Side-chain recognition between a nanobody and a bacterial DUF3791 protein

The starting design was a 116-residue nanobody that sat against a largely helical surface of a bacterial DUF3791 domain-containing protein, using all three complementarity-determining regions (CDRs). Every structure and binding effect described here was computed, not measured.

Target sequence: MVQESFEFVVYMIHACANKWNRLPSFVYRKLAESGCIQKFLVPNYEILHTQSTDFVVSDIEEYLNVRKVAI

Starting nanobody: QLQLVESGGGLVQAGGSMRLSCAASGSIGFSVMGWHRQAPGKQRELVAAIVRRTTKYDDSVKGRFTISRDNTKNTVYLQMNSLKVEDTAVYYCARRENYRSPYDYWGQGTQVTVSS

Backbone model:
Amino acid sequence: MVQESFEFVVYMIHACANKWNRLPSFVYRKLAESGCIQKFLVPNYEILHTQSTDFVVSDIEEYLNVRKVAI
Amino acid sequence: QLQLVESGGGLVQAGGSMRLSCAASGSIGFSVMGWHRQAPGKQRELVAAIVRRTTKYDDSVKGRFTISRDNTKNTVYLQMNSLKVEDTAVYYCARRENYRSPYDYWGQGTQVTVSS
Repeated sequence: MVQESFEFVVYMIHACANKWNRLPSFVYRKLAESGCIQKFLVPNYEILHTQSTDFVVSDIEEYLNVRKVAI
Repeated sequence: QLQLVESGGGLVQAGGSMRLSCAASGSIGFSVMGWHRQAPGKQRELVAAIVRRTTKYDDSVKGRFTISRDNTKNTVYLQMNSLKVEDTAVYYCARRENYRSPYDYWGQGTQVTVSS
């Protein structure tokens, strides 16, 4: 359970990094500082992990956008 | 402080369709919205949930019910097709911060009655 949500977060960090042409460490910092990992990805793992990668990346982008986090 | 108001319930014949609405008094944002139902003598059960564009359904309604939301109106919908007598219940709209949080807001419910 905790292990599965961790693996999901790592997977999504790399997916965003590939799409944004950024290092995974950069993406991690942005998602961590914004609360996206702890308030969105981890607690909603059961519902989010069944979606395509592109859907979840798009939700992450909107999460950051409404919080004015530059990527 | 968030208020949820359901509407759209009523009497419908089996095989029919009905759409429920849940109007929120404020922004839904990234919270989890859900429809629950409670039949007489039974526990309240989750029917469908939505966060952003991601949906989840109870197996008993999958393929027949569709949850959706309109961000400009802060409204969540439940489209119910191919209704069965077993779908008769009071339907409640509910909100929680995330999928692991307890529900912090409930509507008062709307009755759906499916007659044969």

With residues numbered sequentially along each chain, not by an antibody scheme, Phe30 of CDR1 lay against target Phe40, Glu62 and Tyr63. In CDR2, Val51, Thr54 and Lys56 gathered around target Ile47, while Arg52 and Arg53 faced target Asp59. In CDR3, Asn98, Tyr99 and Arg100 covered the target stretch from Pro43 to Ile47. Each step mutated the incumbent, the best nanobody so far, and was judged against it.

The first step, p.Thr55Ile, replaced a CDR2 threonine that only grazed target Ile47. With this mutation, predicted binding held steady, and the incumbent stayed. Isoleucine made the same marginal contact, so its extra hydrophobic surface probably had little to bury itself against.

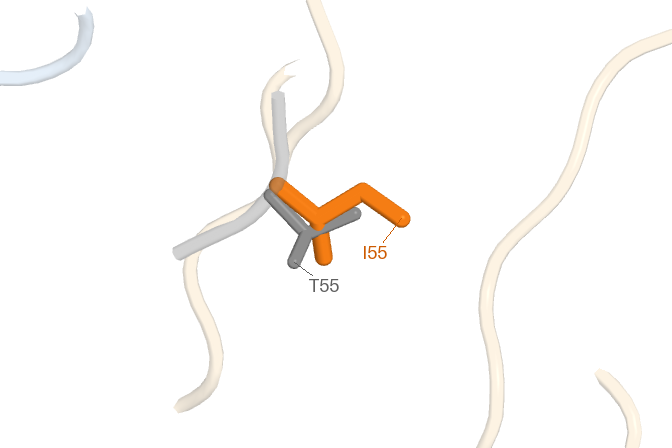
The p.Thr55Ile site, with the old side chain gray and the new one orange; target residues, blue in these close-ups, were too distant to draw here. In every panel, a dashed line is a polar contact in that particular model; only those that persist from model to model count as bonds in the text.

The second step combined p.Phe30Met and p.Arg100His. Phe30 had touched target Phe40, Glu62 and Tyr63, and Arg100 had rested on target Pro43 while forming a salt bridge with Glu46. For this variant, computed affinity fell relative to the incumbent. Neither new residue could be placed reliably. Loss of the aromatic packing, the charge pair or both could have been responsible.

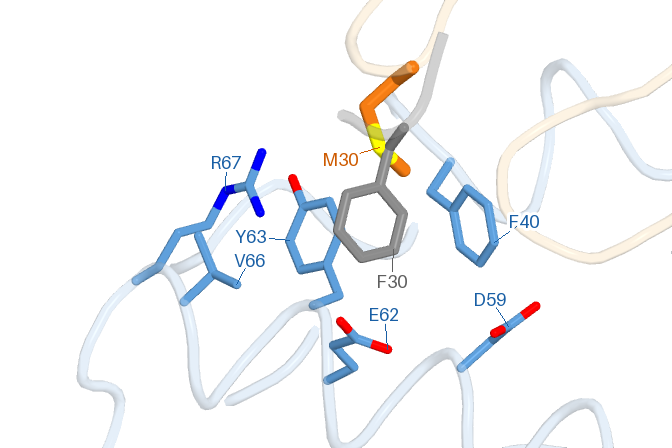
The p.Phe30Met site with target Phe40, Asp59, Glu62, Tyr63, Val66 and Arg67.

Next came p.Val32Asn, at a CDR1 residue that brushed target Asn44, together with p.Arg100Asn, at the arginine paired with target Glu46. Once both were in the sequence, expected affinity was lower. The bound arrangement was uncertain, so no contacts could explain the decline.

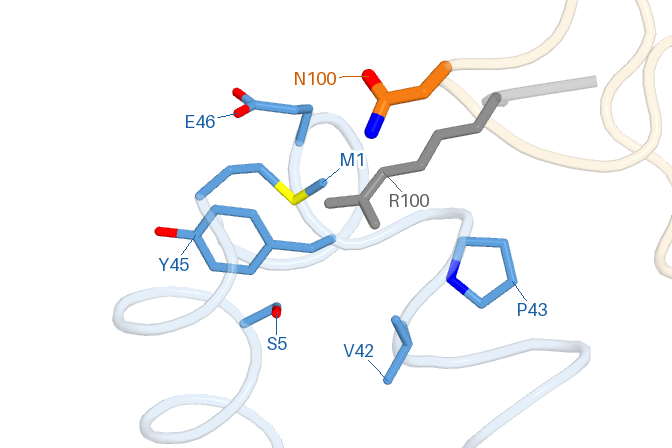
The p.Arg100Asn site of the double variant, with target Met1, Ser5, Val42, Pro43, Tyr45 and Glu46.

The fourth step made p.Arg100Asn alone, replacing the same salt-bridging arginine. Modelled in complex with the target, this variant seemed no different as a binder, and it was not kept. Asn100 lay on target Pro43 and hydrogen-bonded to its backbone, perhaps offsetting the lost charge pair. The preceding decline therefore pointed to p.Val32Asn, alone or in combination.

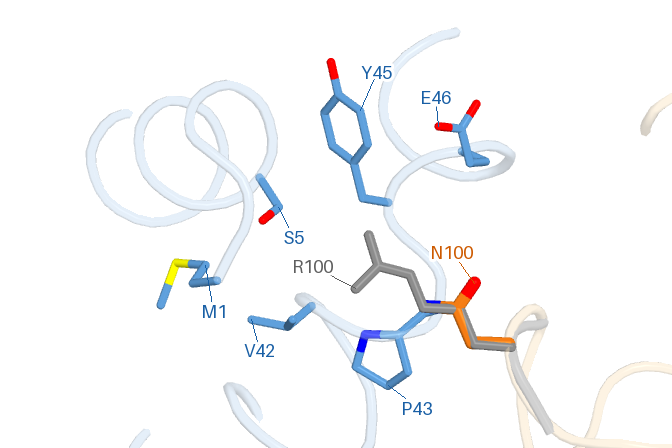
The single mutation p.Arg100Asn with target Met1, Ser5, Val42, Pro43, Tyr45 and Glu46.

The fifth step introduced p.Arg52Leu and p.Arg53Tyr in CDR2. Arg52 had leaned on target Phe40 and Asp59. Arg53 had lain against target Phe55, hydrogen-bonded to its backbone and formed a salt bridge with Asp59. With these mutations, predicted binding improved, and the variant became the incumbent. Leu52 kept the contacts of the arginine it replaced, and Tyr53 met target Glu62. Binder Thr54 gained a hydrogen bond to target Asp59, and the Thr55 backbone gained one to target Gln51, while Phe30 exchanged target Phe40 and Glu62 for Val66. Leucine plausibly suited the aromatic ring of target Phe40 better than a long, charged side chain, although neither mutation was tested alone.

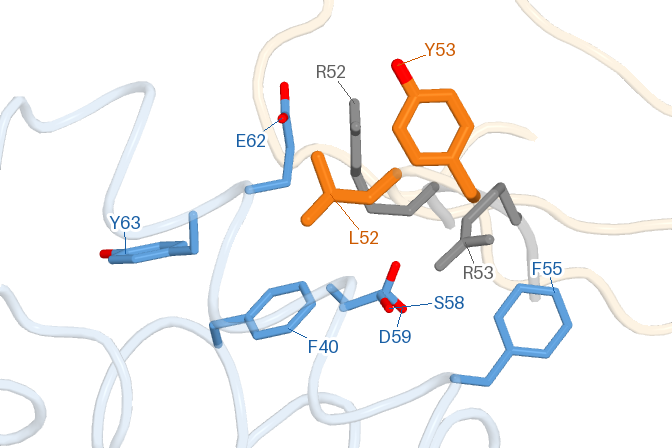
The p.Arg52Leu and p.Arg53Tyr sites with target Phe40, Phe55, Ser58, Asp59, Glu62 and Tyr63.

The sixth step paired p.Tyr53Arg, at the residue touching target Glu62, with p.Thr55Ser, at the residue whose backbone bonded to target Gln51. For this variant, computed affinity stayed level, leaving the incumbent in place. Arg53 hydrogen-bonded to target Ser58 and, through its backbone, to Asp59. Ser55 preserved the bond to target Gln51, which needed no particular side chain. Tyrosine thus appeared dispensable, suggesting that Leu52 had mattered more in the previous step.

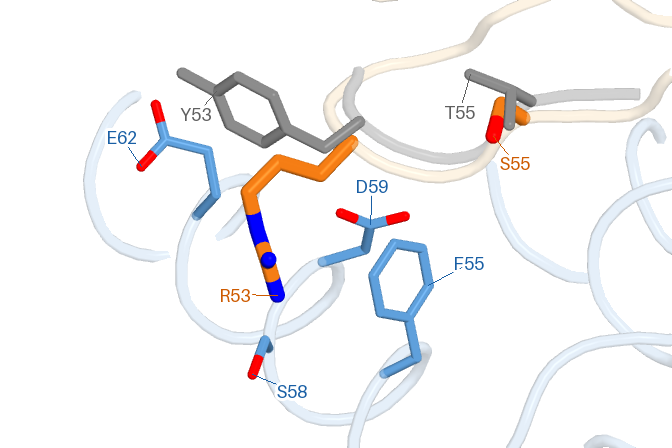
The p.Tyr53Arg and p.Thr55Ser sites with target Phe55, Ser58, Asp59 and Glu62.

The mutations p.Leu52Ile and p.Thr54Glu followed. Leu52 had contacted target Phe40 and Asp59, and Thr54 had nestled among target Ile47, Leu48 and Gln51 while hydrogen-bonding to Asp59. Once the pair was present, expected affinity was far lower, and no dependable complex emerged. A longer, negative side chain beside target Asp59 was a likely source of crowding and repulsion, though the different branching of isoleucine may have contributed.

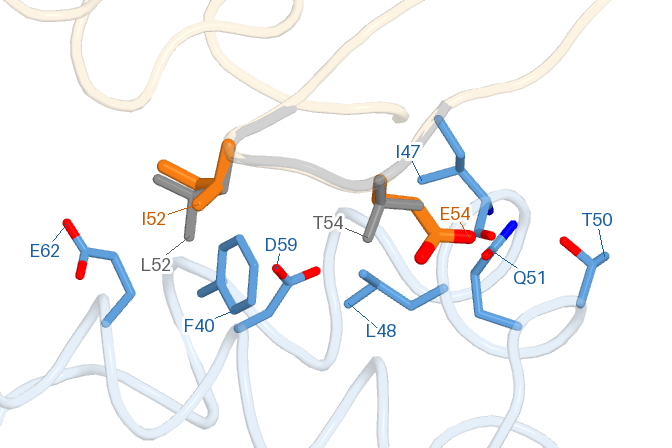
The p.Leu52Ile and p.Thr54Glu variant laid onto the incumbent's pose, with target Phe40, Ile47, Leu48, Thr50, Gln51, Asp59 and Glu62.

The eighth step, p.Tyr99Leu, replaced a CDR3 tyrosine that lay across target Glu46 and Ile47 and bonded through its backbone to Asn44. The modelled variant appeared to be a much weaker binder, and its position on the target was unresolved. A branched aliphatic group presumably could not reproduce the packing of the broad, flat ring.

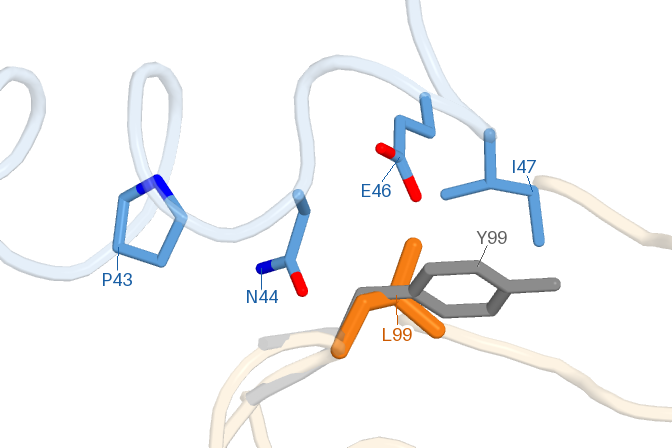
The p.Tyr99Leu site with target Pro43, Asn44, Glu46 and Ile47.

The ninth step, p.Leu52His, changed the leucine resting on target Phe40 and Asp59. With histidine there, predicted binding weakened. Its contacts could not be assigned, but a rigid, polar ring probably fitted this partly hydrophobic site less well than leucine.

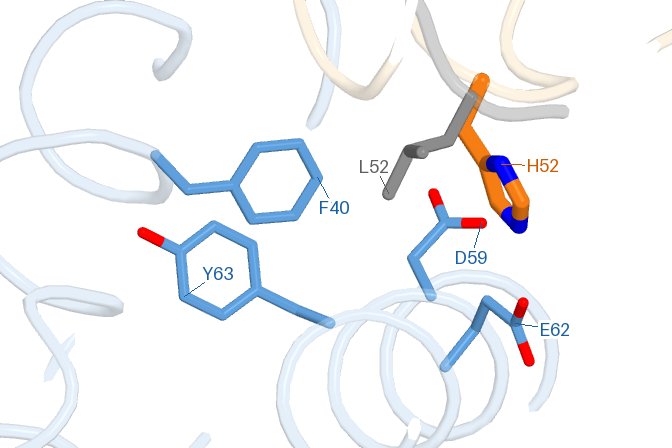
The p.Leu52His site with target Phe40, Asp59, Glu62 and Tyr63.

The tenth step joined p.Val32Gln to p.Arg100Leu. Val32 still only skimmed target Asn44, whereas Arg100 now touched target Pro43 and hydrogen-bonded to Ser5 and the Val42 backbone. For this variant, computed affinity fell sharply, with no trustworthy bound geometry. A leucine side chain could not supply the hydrogen bonds available to arginine or asparagine. However, a polar replacement of Val32 had again accompanied a loss, and the two effects could not be separated.

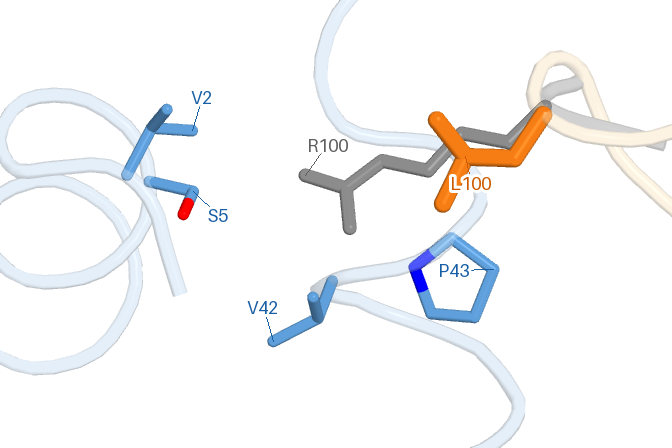
The p.Arg100Leu site with target Val2, Ser5, Val42 and Pro43.

The eleventh step, p.Thr54Ser, removed a methyl group from the residue that touched target Ile47, Leu48 and Gln51 and bonded to Asp59. Once serine was in the sequence, expected affinity was higher, and the variant took over as incumbent. Ser54 no longer packed against target Ile47 or Leu48, but it kept the Gln51 contact and bonded to Asp59 through both hydroxyl and backbone. Binder Tyr53 lost its contact with target Glu62. The smaller side chain may have let the loop settle into better hydrogen-bonding geometry around the aspartate.

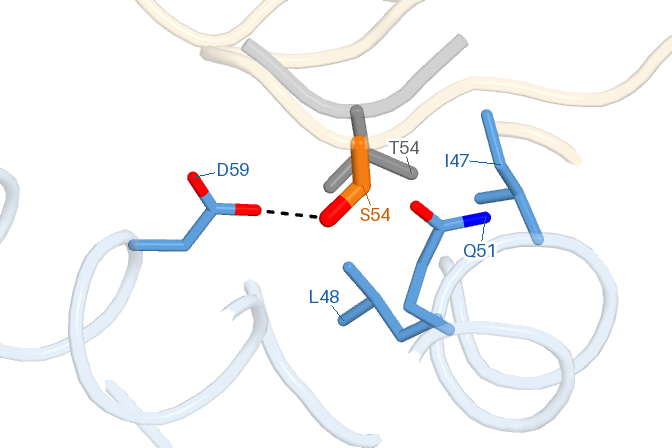
The p.Thr54Ser site with target Ile47, Leu48, Gln51 and Asp59.

Two tyrosines were then exchanged, through p.Tyr53Leu and p.Tyr99Asn. Tyr53 had made a backbone hydrogen bond to target Asp59, and Tyr99 had covered target Glu46 and Ile47 while its backbone bonded to Pro43 and Asn44. Modelled with the target, the variant seemed a weaker binder. Those backbone bonds survived, and Leu53 lay against target Ser58 and Asp59. Asn99 still reached target Ile47 but not Glu46, and binder Arg100 lost its salt bridge to that glutamate while gaining contact with target Val42. Losing the ring at position 99 was the likelier cause, in keeping with the eighth step.

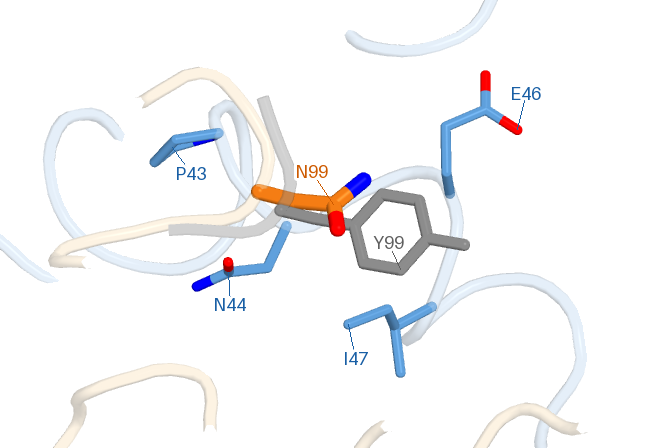
The p.Tyr99Asn site with target Pro43, Asn44, Glu46 and Ile47.

The thirteenth step, p.Val51Gly, altered a CDR2 residue in contact with target Phe40 and Ile47. With glycine there, predicted binding weakened greatly, and the nanobody could not be positioned with confidence. Removing the side chain probably left a gap between two hydrophobic target residues and may also have loosened the loop.

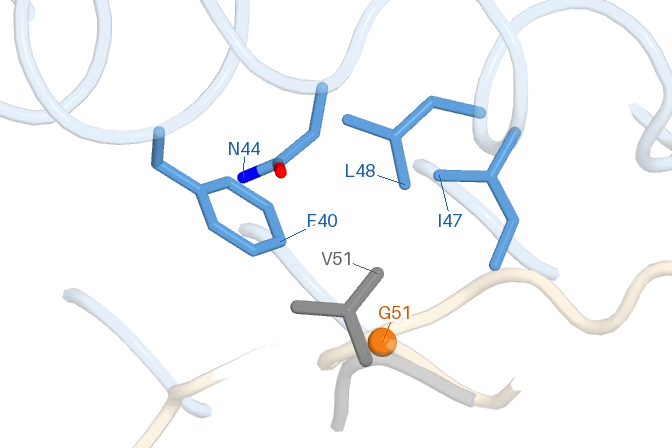
The p.Val51Gly variant laid onto the incumbent's pose, with target Phe40, Asn44, Ile47 and Leu48.

The fourteenth step brought p.Ala49Val and p.Tyr53His. Ala49 had scarcely reached target Ile47, and Tyr53 had offered only its backbone bond to target Asp59. For this variant, computed affinity rose, and both mutations were carried forward. Val49 packed against target Ile47. His53 kept the backbone bond, touched target Phe55 and added hydrogen bonds to Asp59 and Glu62. Fuller hydrophobic packing, the new polar contacts or both could have produced the gain.

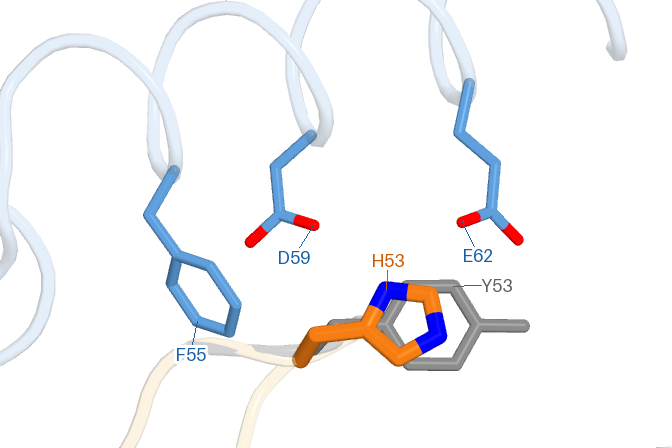
The p.Tyr53His site with target Phe55, Asp59 and Glu62.

The fifteenth step combined p.Leu52Asp and p.Tyr99Phe. Leu52 had by then engaged target Phe40, Asp59 and Glu62, and Tyr99 had retained its backbone bonds and its seat on target Glu46 and Ile47. Once both mutations were in place, expected affinity was far lower, and the new contacts were indeterminate. A carboxylate beside two acidic target residues was the more obvious liability, but a role for the tyrosine hydroxyl could not be excluded.

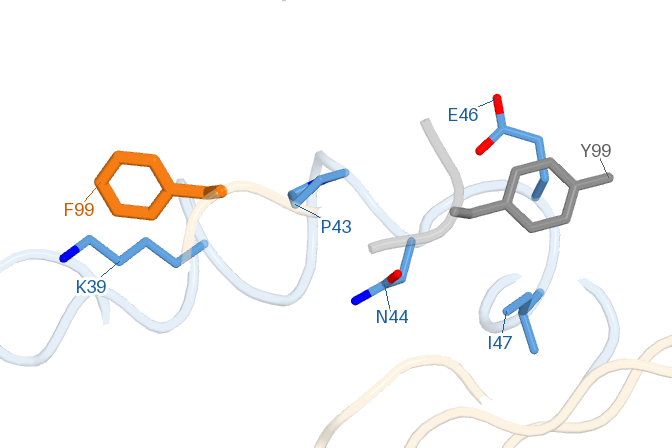
The p.Tyr99Phe site in the variant laid onto the incumbent's pose, with target Lys39, Pro43, Asn44, Glu46 and Ile47.

The sixteenth step made p.His53Arg and p.Tyr103Ile. His53 had touched target Phe55 and bonded to Asp59 and Glu62, whereas Tyr103 of CDR3 had no persistent target contact. The modelled variant appeared to be a stronger binder and became the incumbent. Arg53 kept the contact with target Phe55 and the backbone bond to Asp59, while its side chain bonded to Ser58. Ile103 also made no lasting contact. A positive charge may have suited the acidic surroundings, but the contacts did not clearly explain the gain, and neither mutation was isolated.

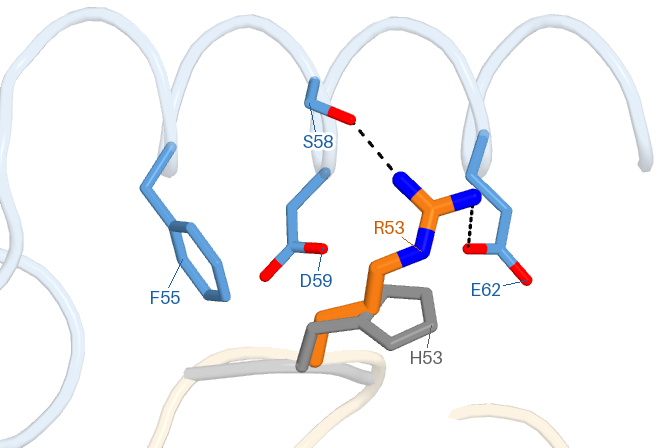
The p.His53Arg site with target Phe55, Ser58, Asp59 and Glu62.

This variant was the best overall, with a confidently modelled interface and far better predicted binding than the start. It carried p.Ala49Val, p.Arg52Leu, p.Thr54Ser and p.Tyr103Ile, position 53 having returned to arginine.

Final nanobody: QLQLVESGGGLVQAGGSMRLSCAASGSIGFSVMGWHRQAPGKQRELVAVIVLRSTKYDDSVKGRFTISRDNTKNTVYLQMNSLKVEDTAVYYCARRENYRSPIDYWGQGTQVTVSS

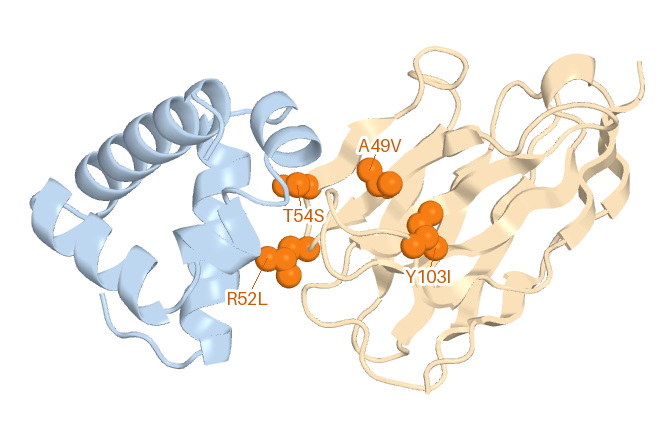
The whole final complex, with the target pale blue, the nanobody pale orange and the side chains that differ from the start as orange spheres.

Overall, the predictions favored a binder that covered target Phe40 and Ile47 with aliphatic side chains, supplied by Val49, Val51 and Leu52. Beside this patch they favored a small hydroxyl-bearing residue, Ser54, bonding to target Asp59, and the ring of Tyr99 across target Glu46 and Ile47. Binder position 53 accepted several side chains, with arginine in the best design, and position 55 tolerated the changes tried. At position 100, arginine and asparagine, both able to hydrogen-bond to the target loop, served about equally.

The predictions argued most directly against glycine at binder position 51, histidine at 52 and leucine at 99. On the less certain evidence of paired mutations, they also favored keeping Phe30 and Val32, avoiding leucine at 100, and leaving acidic side chains out of positions 52 and 54, where they would face the target's own carboxylates.